Reading a nanobody interface on a BLUF domain-containing protein, one candidate at a time

The target is a BLUF domain-containing protein from Rhodocyclales, and the binder is a nanobody.

Target sequence: MSFLQIVYASQASESLTETDVLEILRNSQLRNNQAKISGLLLFKDRQFVQFIEGPADEVQALYARIAQDPRHHTLRVLSETTGDRLLMPTWAMAYTSPVLEPAKGDAFVLGFRQAQGICEMLPEHIARFFLEYLKEKDDPA

Starting nanobody: QVQLVESGGGLVQAGGSLRLSCAASGSIFSTSIIGWYRQAPGKQRELVAAIFRTGSAYYADSVKGRFTLSRDNAKNTVYLQMNSLKPEDTAVYYCNVLGNDGYWGQGTQVTVSS

The two are predicted to dock like this:
């Protein structure tokens, strides 16, 4: 079985709050799990970086929906690959952000150290787009 | 901002075919998921199809089986082949990078007569 894997970045609209993001993610967990969609959403400095993976038709439909969402704009695809297994199958969509404490309320919310640990187990062509953002200061190449 | 140029629209009878072209810069073509949208008078613009960098495509239910996307890497162009056209397909068609709401070209008019 082949899975589609996409990393994209986008800019949050001016009106979007992090509470809005958490509500969207909370409401999507069951649907994503049933569709075998998994991944990670990072929010930092009003920018999103998201990894999504799953069956190709499910990921294509999800990305088409994401691309039409007015709560963000200026989407850029950073990576598009295929794989023979899901890389984050236990995470219907994990979320990390520097302004949130990971212990509050939702199991899908990760602290930066937990997110770093997951990303270090991902292939480099996916992980690199997250690891730079998960550092507290600039990381020279 | 990034520029994409639509062409190939026209008047066609129901059941007919048209092929639309979306010419892109090389950098946009190689790094983007490009979609075709349409907007009928008085309606909101809707995504009808998108081609992923792998060459596979998403199609809205209303056009699945009738529309086919393809890409020509040598010409940095995406083509939308529209077959079995219906009057309901009448609209201005736009191509754009998925998620880029900051620019829309003039589009290309497709009119399907009954």
């Amino acid at each position: 079985m082949s899975f589609l894997q996409i990393v994209y970045a986008s800019q949050a609209s001016e009106s979007l709050t992090e509470t809005d993001v958490l509500e969207i993610l909370r409401n999507s967990q069951l649907r994503n799990n049933q569709a075998k969609i998994s991944g990670l959403l990072l929010f930092k400095d009003r920018q999103f970086v998201q990894f999504i993976e799953g069956p190709a038709d499910e990921v294509q439909a999800l990305y088409a929906r994401i691309a039409q969402d007015p709560r963000h704009h200026t989407l850029r695809v950073l990576s598009e690959t295929t794989g023979d297994r899901l890389l984050m199958p236990t995470w219907a969509m994990a979320y990390t952000s520097p302004v949130l404490e990971p212990a509050k309320g939702d199991a899908f919310v990760l602290g930066f150290r937990q997110a770093q640990g997951i990303c270090e187990m991902l292939p480099e062509h996916i992980a690199r787009f997250f690891l730079e953002y998960l550092k507290e200061k600039d990381d020279p190449a | 901002q990034v520029q994409l140029v639509e062409s190939g629209g026209g008047l066609v009878q129901a059941g007919g075919s048209l092929r639309l072209s979306c010419a892109a810069s090389g950098s946009i073509f190689s790094t983007s998921i490009i979609g075709w949208y349409r907007q009928a008078p008085g309606k909101q613009r809707e995504l009808v199809a998108a081609i992923f960098r792998t060459g596979s495509a998403y199609y809205a239910d209303s056009v699945k089986g009738r529309f086919t996307l393809s890409r020509d890497n040598a010409k940095n162009t995406v083509y939308l082949q529209m077959n079995s056209l219906k009057p309901e397909d009448t609209a201005v068609y736009y191509c754009n990078v998925l998620g880029n709401d900051g620019y829309w070209g003039q589009g290309t008019q497709v009119t399907v007569s009954s």

Every structure and binding effect described here was computed from structure-based predictions; none was measured. Residues are numbered sequentially along each chain.

The first candidate carried two mutations, F29I and S56R. F29, in CDR1, had no steady contact with the target. S56, in CDR2, hydrogen-bonded to the target's Q60, a helix residue. By the model, this candidate was more likely to bind than the starting design, and it became the running best. I29 still touched nothing steadily, while R56 lay against the target's A56 and Q60. A likely reason is reach: arginine is much longer than serine and can cover more of the helix. Because the mutations came together, the gain cannot be assigned to R56 with certainty.

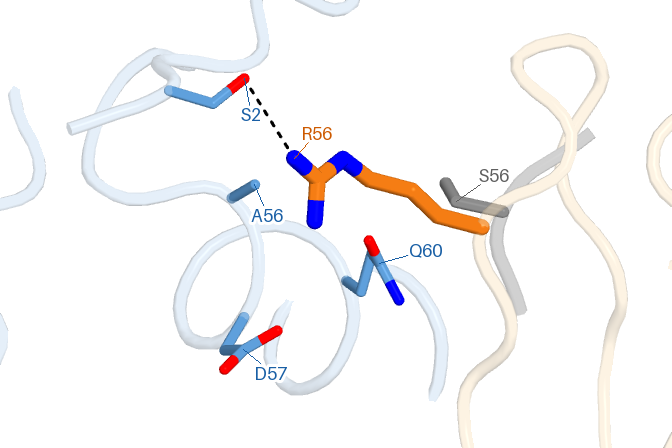
Close-up of S56R, with the old side chain in gray, the new one in orange and the target's S2, A56, D57 and Q60 in blue. Here and below, any dashes link polar atoms that lie close in one sampled model; the discussion ignores those that don't recur across predictions.

The next candidate changed two CDR2 residues, R56K and Y58L. In the running best, R56 rested on the target's A56 and Q60, and Y58 sat against A61 and A64, two small residues on the target's helices. The modelled interface deteriorated badly, so the running best stayed as it was. The model no longer settled on a believable arrangement, which leaves no new contacts to read. Leucine lacks tyrosine's flat aromatic ring, which may matter against those alanines, but R56K could share the blame.

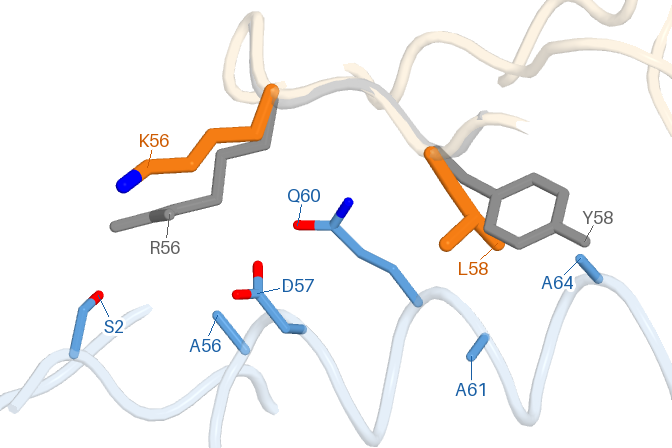
Close-up of R56K and Y58L laid onto the earlier design's pose, with the target's S2, A56, D57, Q60, A61 and A64.

R53I came alone. R53, also in CDR2, hydrogen-bonded through its backbone to the target's E80, a strand residue, and its side chain lay against the same glutamate. The mutation was predicted to stabilize the complex, and the candidate became the running best. I53 kept both the backbone hydrogen bond and the contact with E80, so the contacts themselves don't explain the gain. One possibility is that a nonpolar side chain costs less to bury than a charged one.

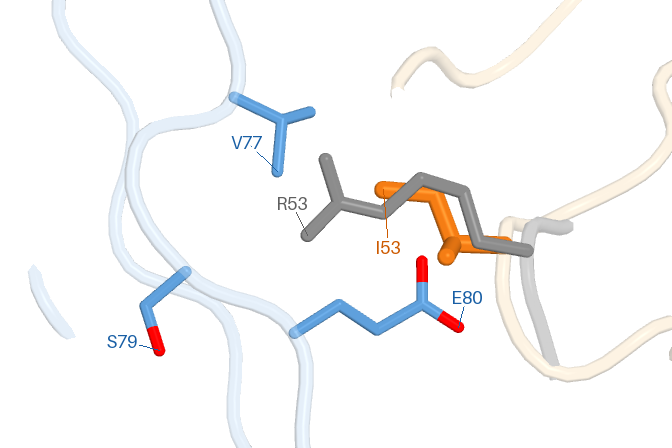
Close-up of R53I, with the target's V77, S79 and E80.

Next came T54E in CDR2 with D101A in CDR3. T54 was bonded to the target's E80 through both its backbone and its side chain, and it also touched T82. D101 made only slight contact with H73 and T74. This pair was far less likely to bind, by the model, and was dropped. No trustworthy pose emerged. Charge offers a plausible reason: E54 would place a second negative group beside E80. The small change at D101 cannot be ruled out as a contributor.

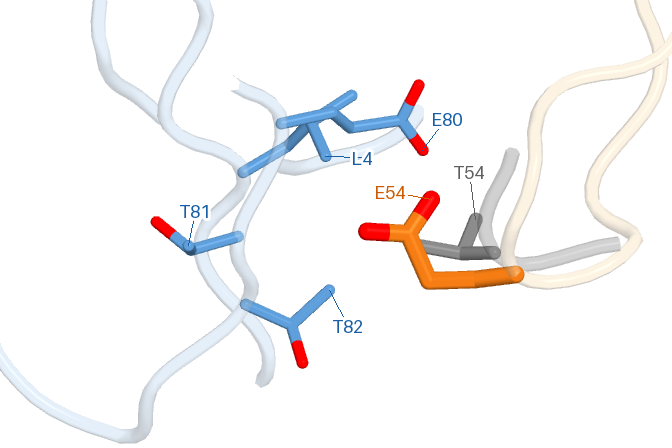
Close-up of T54E laid onto the earlier design's pose, with the target's L4, E80, T81 and T82.

Another double candidate combined F52A and T54L. F52, in CDR2, touched the target's I6, Q60, Y63 and E80, bridging helix and strand, while T54 held E80 as before. The predicted effect was strongly negative, and the running best was kept. The interface could not be modelled with confidence. Alanine gives up nearly all of phenylalanine's bulk, and leucine cannot form a side-chain hydrogen bond to E80; either loss might be enough, and the pair doesn't separate them.

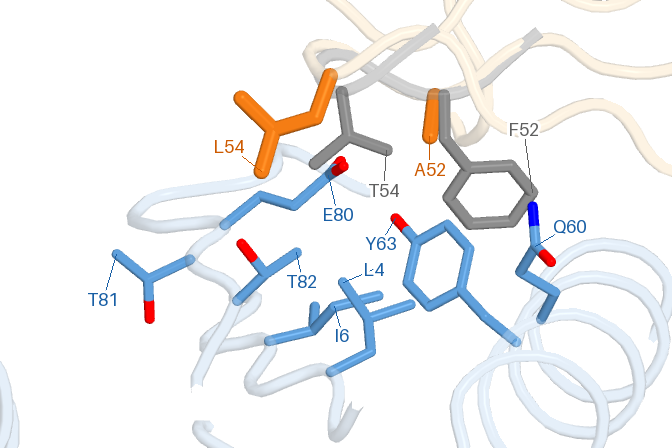
Close-up of F52A and T54L laid onto the earlier design's pose, with the target's L4, I6, Q60, Y63, E80, T81 and T82.

I34M tested a CDR1 residue with no steady contact with the target. The prediction was essentially unchanged, and the mutation was not carried forward. M34 made no steady contact either, which fits the flat result: one nonpolar side chain replaced another away from the target.

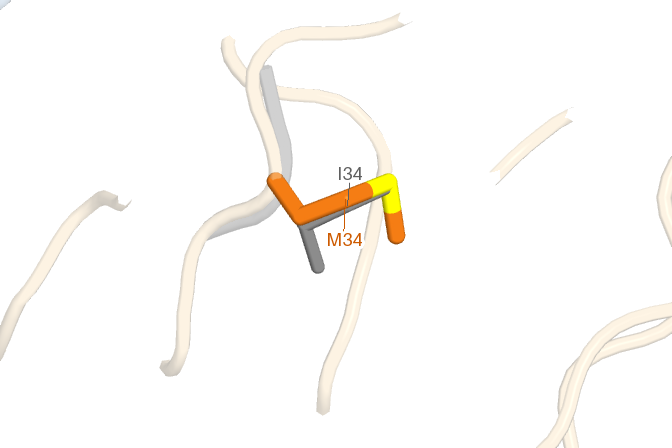
Close-up of I34M, where no target residue is close enough to be drawn.

The following candidate joined F52L to D101Y. F52 still spanned I6, Q60, Y63 and E80 on the target, and D101 still sat only loosely near H73 and T74. Together the mutations were predicted to destabilize the complex severely, and they were set aside. Again the model gave no dependable docking. Leucine is nonpolar but smaller than phenylalanine and has no ring, so it may cover that patch less well. The bulky new tyrosine at 101 could also have contributed.

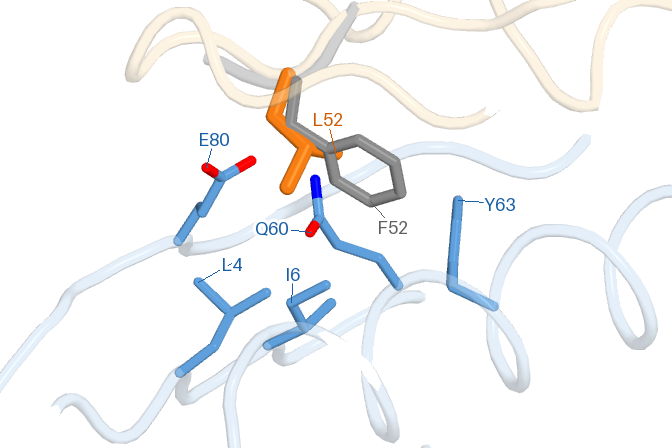
Close-up of F52L laid onto the earlier design's pose, with the target's L4, I6, Q60, Y63 and E80.

T54S and G102N were tried together. T54 had its backbone and side-chain hydrogen bonds to the target's E80, plus contact with T82; G102, in CDR3, had no steady contact. The modelled interface improved, and this candidate became the running best. S54 kept both hydrogen bonds, and N102 came lightly against T74. Elsewhere, A57 gained a backbone hydrogen bond to Q60, and N100 settled on T74 while its side chain bonded to the backbone of L75. These extra polar contacts probably account for the gain, though which mutation brought them is unclear.

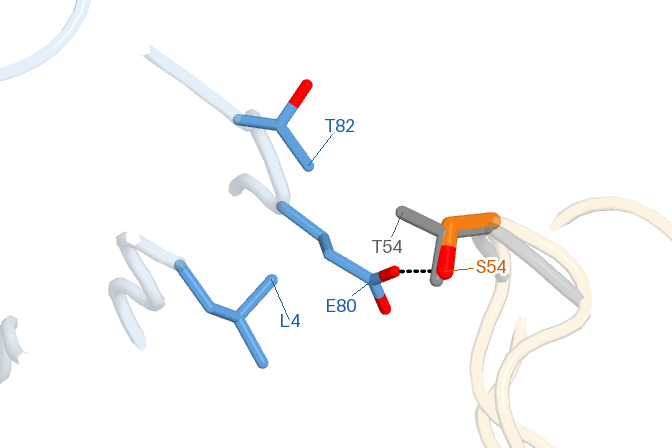
Close-up of T54S, with the target's L4, E80 and T82.

Y58A then tested position 58 by itself. Y58 lay against the target's A61 and A64. The candidate was far less likely to bind, by the model, and the running best stood. No reliable pose was left to examine. With nothing else changed, the loss belongs to this position: alanine is probably too small to fill the space that tyrosine occupied.

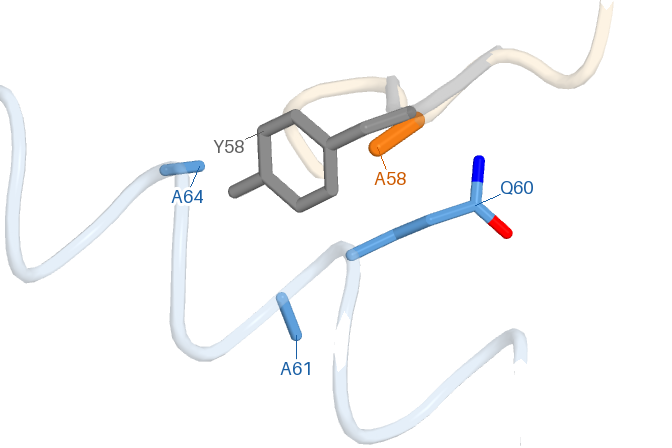
Close-up of Y58A laid onto the earlier design's pose, with the target's Q60, A61 and A64.

Y58I was next, paired with G99N in CDR3. Besides Y58's contact with A61 and A64, the pair affected G99, whose backbone hydrogen-bonded with the backbones of T74 and L75 in a target loop. The predicted effect was large and negative, so neither mutation was kept. The complex lost its confident pose. Isoleucine is nonpolar but not aromatic, and asparagine adds a side chain where glycine had none. Either could be the cause.

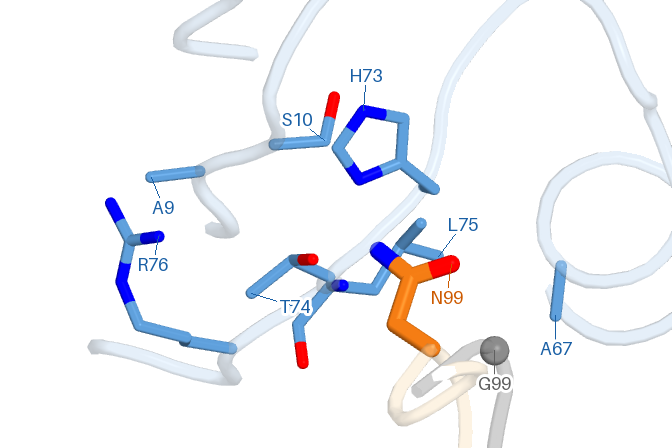
Close-up of G99N laid onto the earlier design's pose, with the target's A9, S10, A67, H73, T74, L75 and R76.

Y58V and N100I formed another pair. Y58 covered A61 and A64, while N100 touched T74 and used its side chain to bond to the backbone of L75. The modelled interface deteriorated sharply, and the candidate was rejected. Its contacts could not be resolved. Valine is smaller than tyrosine and has no ring, while isoleucine cannot replace asparagine's side-chain hydrogen bond. Both changes plausibly hurt, but their shares are unknown.

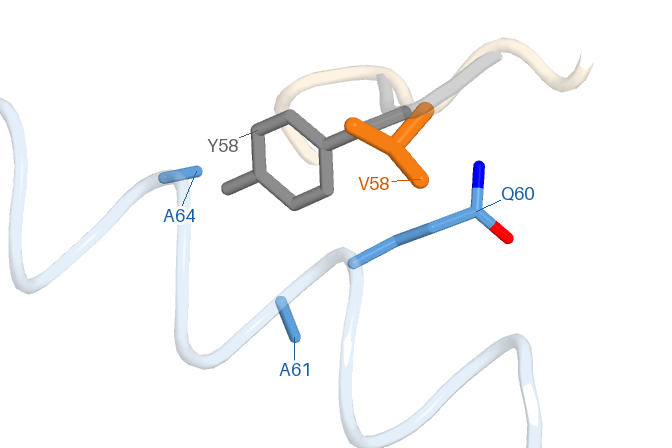
Close-up of Y58V laid onto the earlier design's pose, with the target's Q60, A61 and A64.

S54T and R56S restored the starting residues at two CDR2 positions. S54 held E80 by backbone and side-chain hydrogen bonds, and R56 lay along A56 and Q60. The model saw no real difference, and the running best remained in place. T54 kept both bonds and rested against E80 as well; S56 returned to a hydrogen bond with Q60, while A57 lost its own. Small gains and losses may have cancelled, so neither S54 nor R56 is clearly superior to the residue it had replaced.

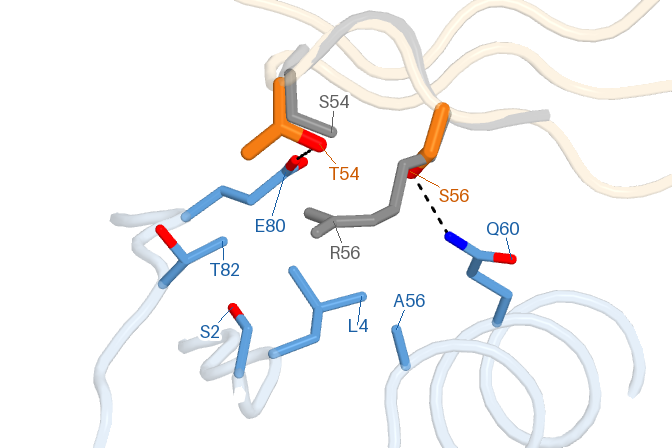
Close-up of S54T and R56S, with the target's S2, L4, A56, Q60, E80 and T82.

Y58F removed only the hydroxyl group from the tyrosine that sat on A61 and A64. Predicted binding barely moved, and the running best was retained. F58 touched the same two alanines. The aromatic ring, rather than the hydroxyl, therefore seems to do the work here.

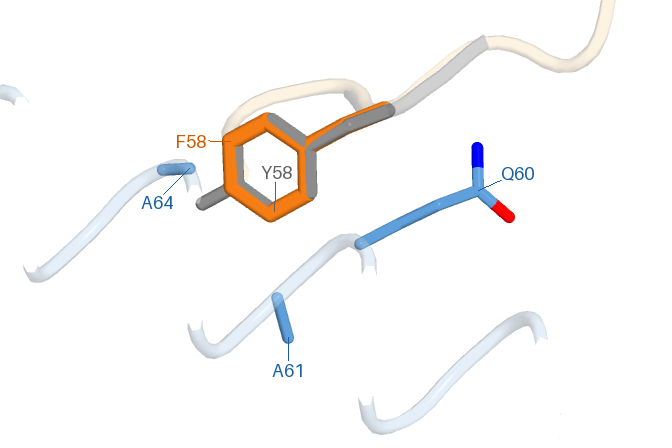
Close-up of Y58F, with the target's Q60, A61 and A64.

I53N was combined with G99W. I53 touched E80 and hydrogen-bonded to it through its backbone, and G99 shared backbone hydrogen bonds with T74 and L75. The pair was predicted to destabilize the complex by a wide margin and was discarded. The model offered no firm pose. Tryptophan is the largest side chain, and putting it in place of glycine may crowd the close backbone contact, although the polar asparagine at 53 may also have done harm.

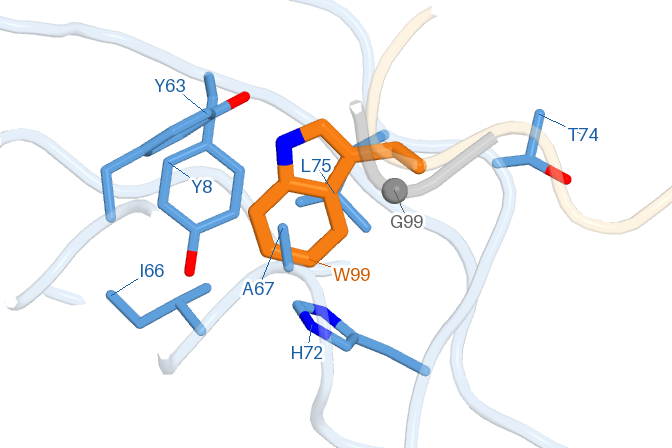
Close-up of G99W laid onto the earlier design's pose, with the target's Y8, Y63, I66, A67, H72, T74 and L75.

I33M and S54H came as a pair. I33, in CDR1, lay against the target's Y63 and V77, while S54 made its two hydrogen bonds to E80. By the model, the candidate was much less likely to bind, and it went no further. No contacts could be assigned confidently. Methionine is nonpolar too, but longer and more flexible than isoleucine, and histidine is much bulkier than serine. The result does not say which mattered.

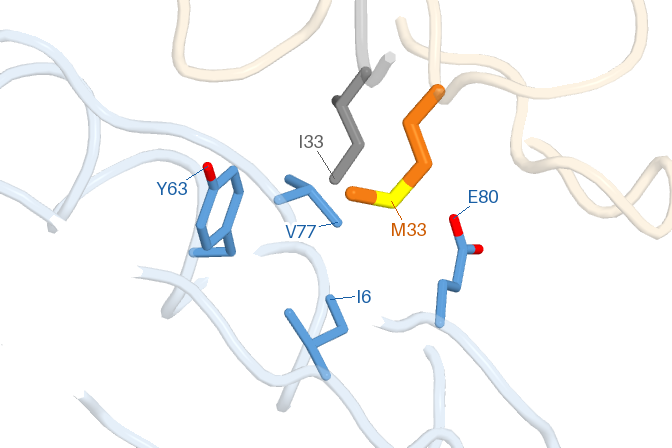
Close-up of I33M, with the target's I6, Y63, V77 and E80.

I33G and R56L followed. I33 covered Y63 and V77, and R56 lay on A56 and Q60. The predicted effect was again heavily negative, leaving the running best unchanged. The pose was not credible. Glycine has no side chain with which to cover Y63 and V77, a likely weakness, but the swap of charged arginine for nonpolar leucine happened at the same time.

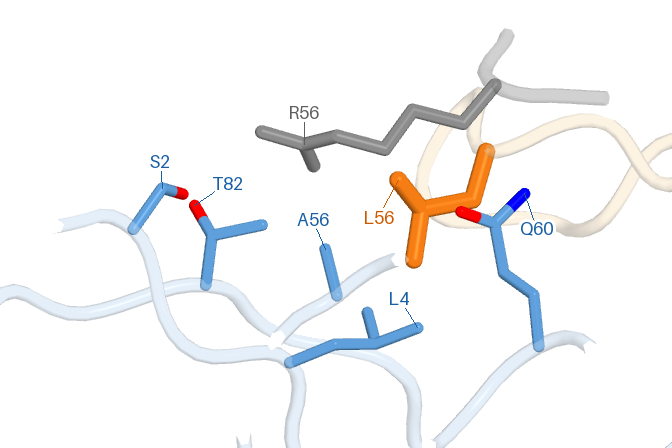
Close-up of R56L laid onto the earlier design's pose, with the target's S2, L4, A56, Q60 and T82.

F52Y and I53S altered neighbors in CDR2. F52 reached I6, Q60, Y63 and E80; I53 touched E80 and bonded to it through its backbone. The modelled interface became far worse, and the mutations were not adopted. This time the contacts could be read. Y52 met L4, Q60 and E80 but lost I6 and Y63. S53 bonded to E80 through backbone and side chain, yet S54 lost its side-chain bond there, A57 lost Q60, and G99 lost T74. D101 gained a bond to the backbone of T74. Tyrosine's added polar group may suit the nonpolar part of this site poorly.

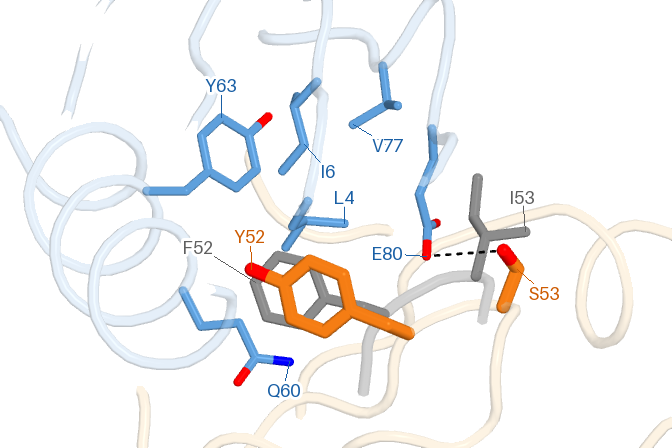
Close-up of F52Y and I53S, with the target's L4, I6, Q60, Y63, V77 and E80.

F52T was paired with L98M in CDR3. F52 had its usual four partners, and L98 lay against the target's Y63 and A67. The candidate was predicted to bind far less well, and the running best held. No convincing pose was found. Threonine is small and partly polar, a poor substitute for a large aromatic side chain. L98M may have added to the damage, but its own effect remains unknown.

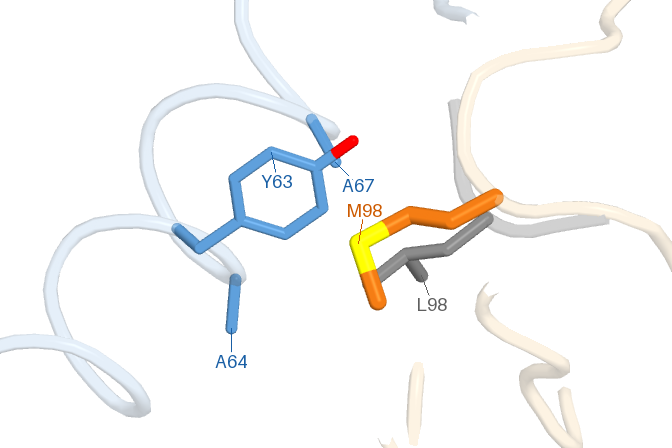
Close-up of L98M laid onto the earlier design's pose, with the target's Y63, A64 and A67.

The overall best was the candidate that introduced T54S and G102N, which also carried F29I, S56R and R53I. It was predicted to bind far better than the starting design.

Best nanobody: QVQLVESGGGLVQAGGSLRLSCAASGSIISTSIIGWYRQAPGKQRELVAAIFISGRAYYADSVKGRFTLSRDNAKNTVYLQMNSLKPEDTAVYYCNVLGNDNYWGQGTQVTVSS

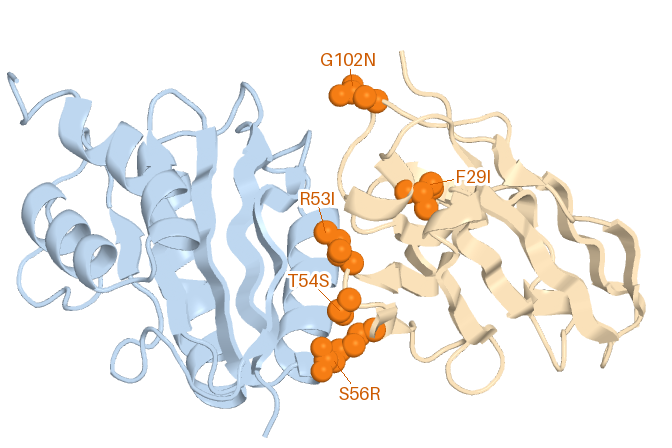
The whole final complex, with the target in pale blue, the binder in pale orange and the side chains that differ from the start as orange spheres.

What the predictions favor is a nonpolar center with polar contacts around it. Position 58 gives the clearest lesson: it wants an aromatic ring against A61 and A64. Phenylalanine served as well as tyrosine, alanine alone was very damaging, and leucine, isoleucine and valine all failed in pairs. Position 52 favors phenylalanine across I6, Q60, Y63 and E80. Alanine, leucine, threonine and tyrosine all did badly there, though always with a second mutation.

Around E80, isoleucine at 53 improved on arginine by itself, while asparagine and serine appeared only in failed pairs. Position 54 favors a small hydroxyl side chain, serine or threonine; glutamate, leucine and histidine are best avoided, with the same doubt about their partners. At 56, arginine and serine both look workable, while lysine and leucine appeared only in failures.

In CDR1, I33 is worth keeping against Y63 and V77, as is L98 in CDR3 against Y63 and A67. G99 is best left as glycine and N100 as asparagine, to preserve the hydrogen bonds with the T74 and L75 loop. The evidence for these four comes only from paired mutations. Position 34, away from the target, tolerated a nonpolar swap but offered no gain.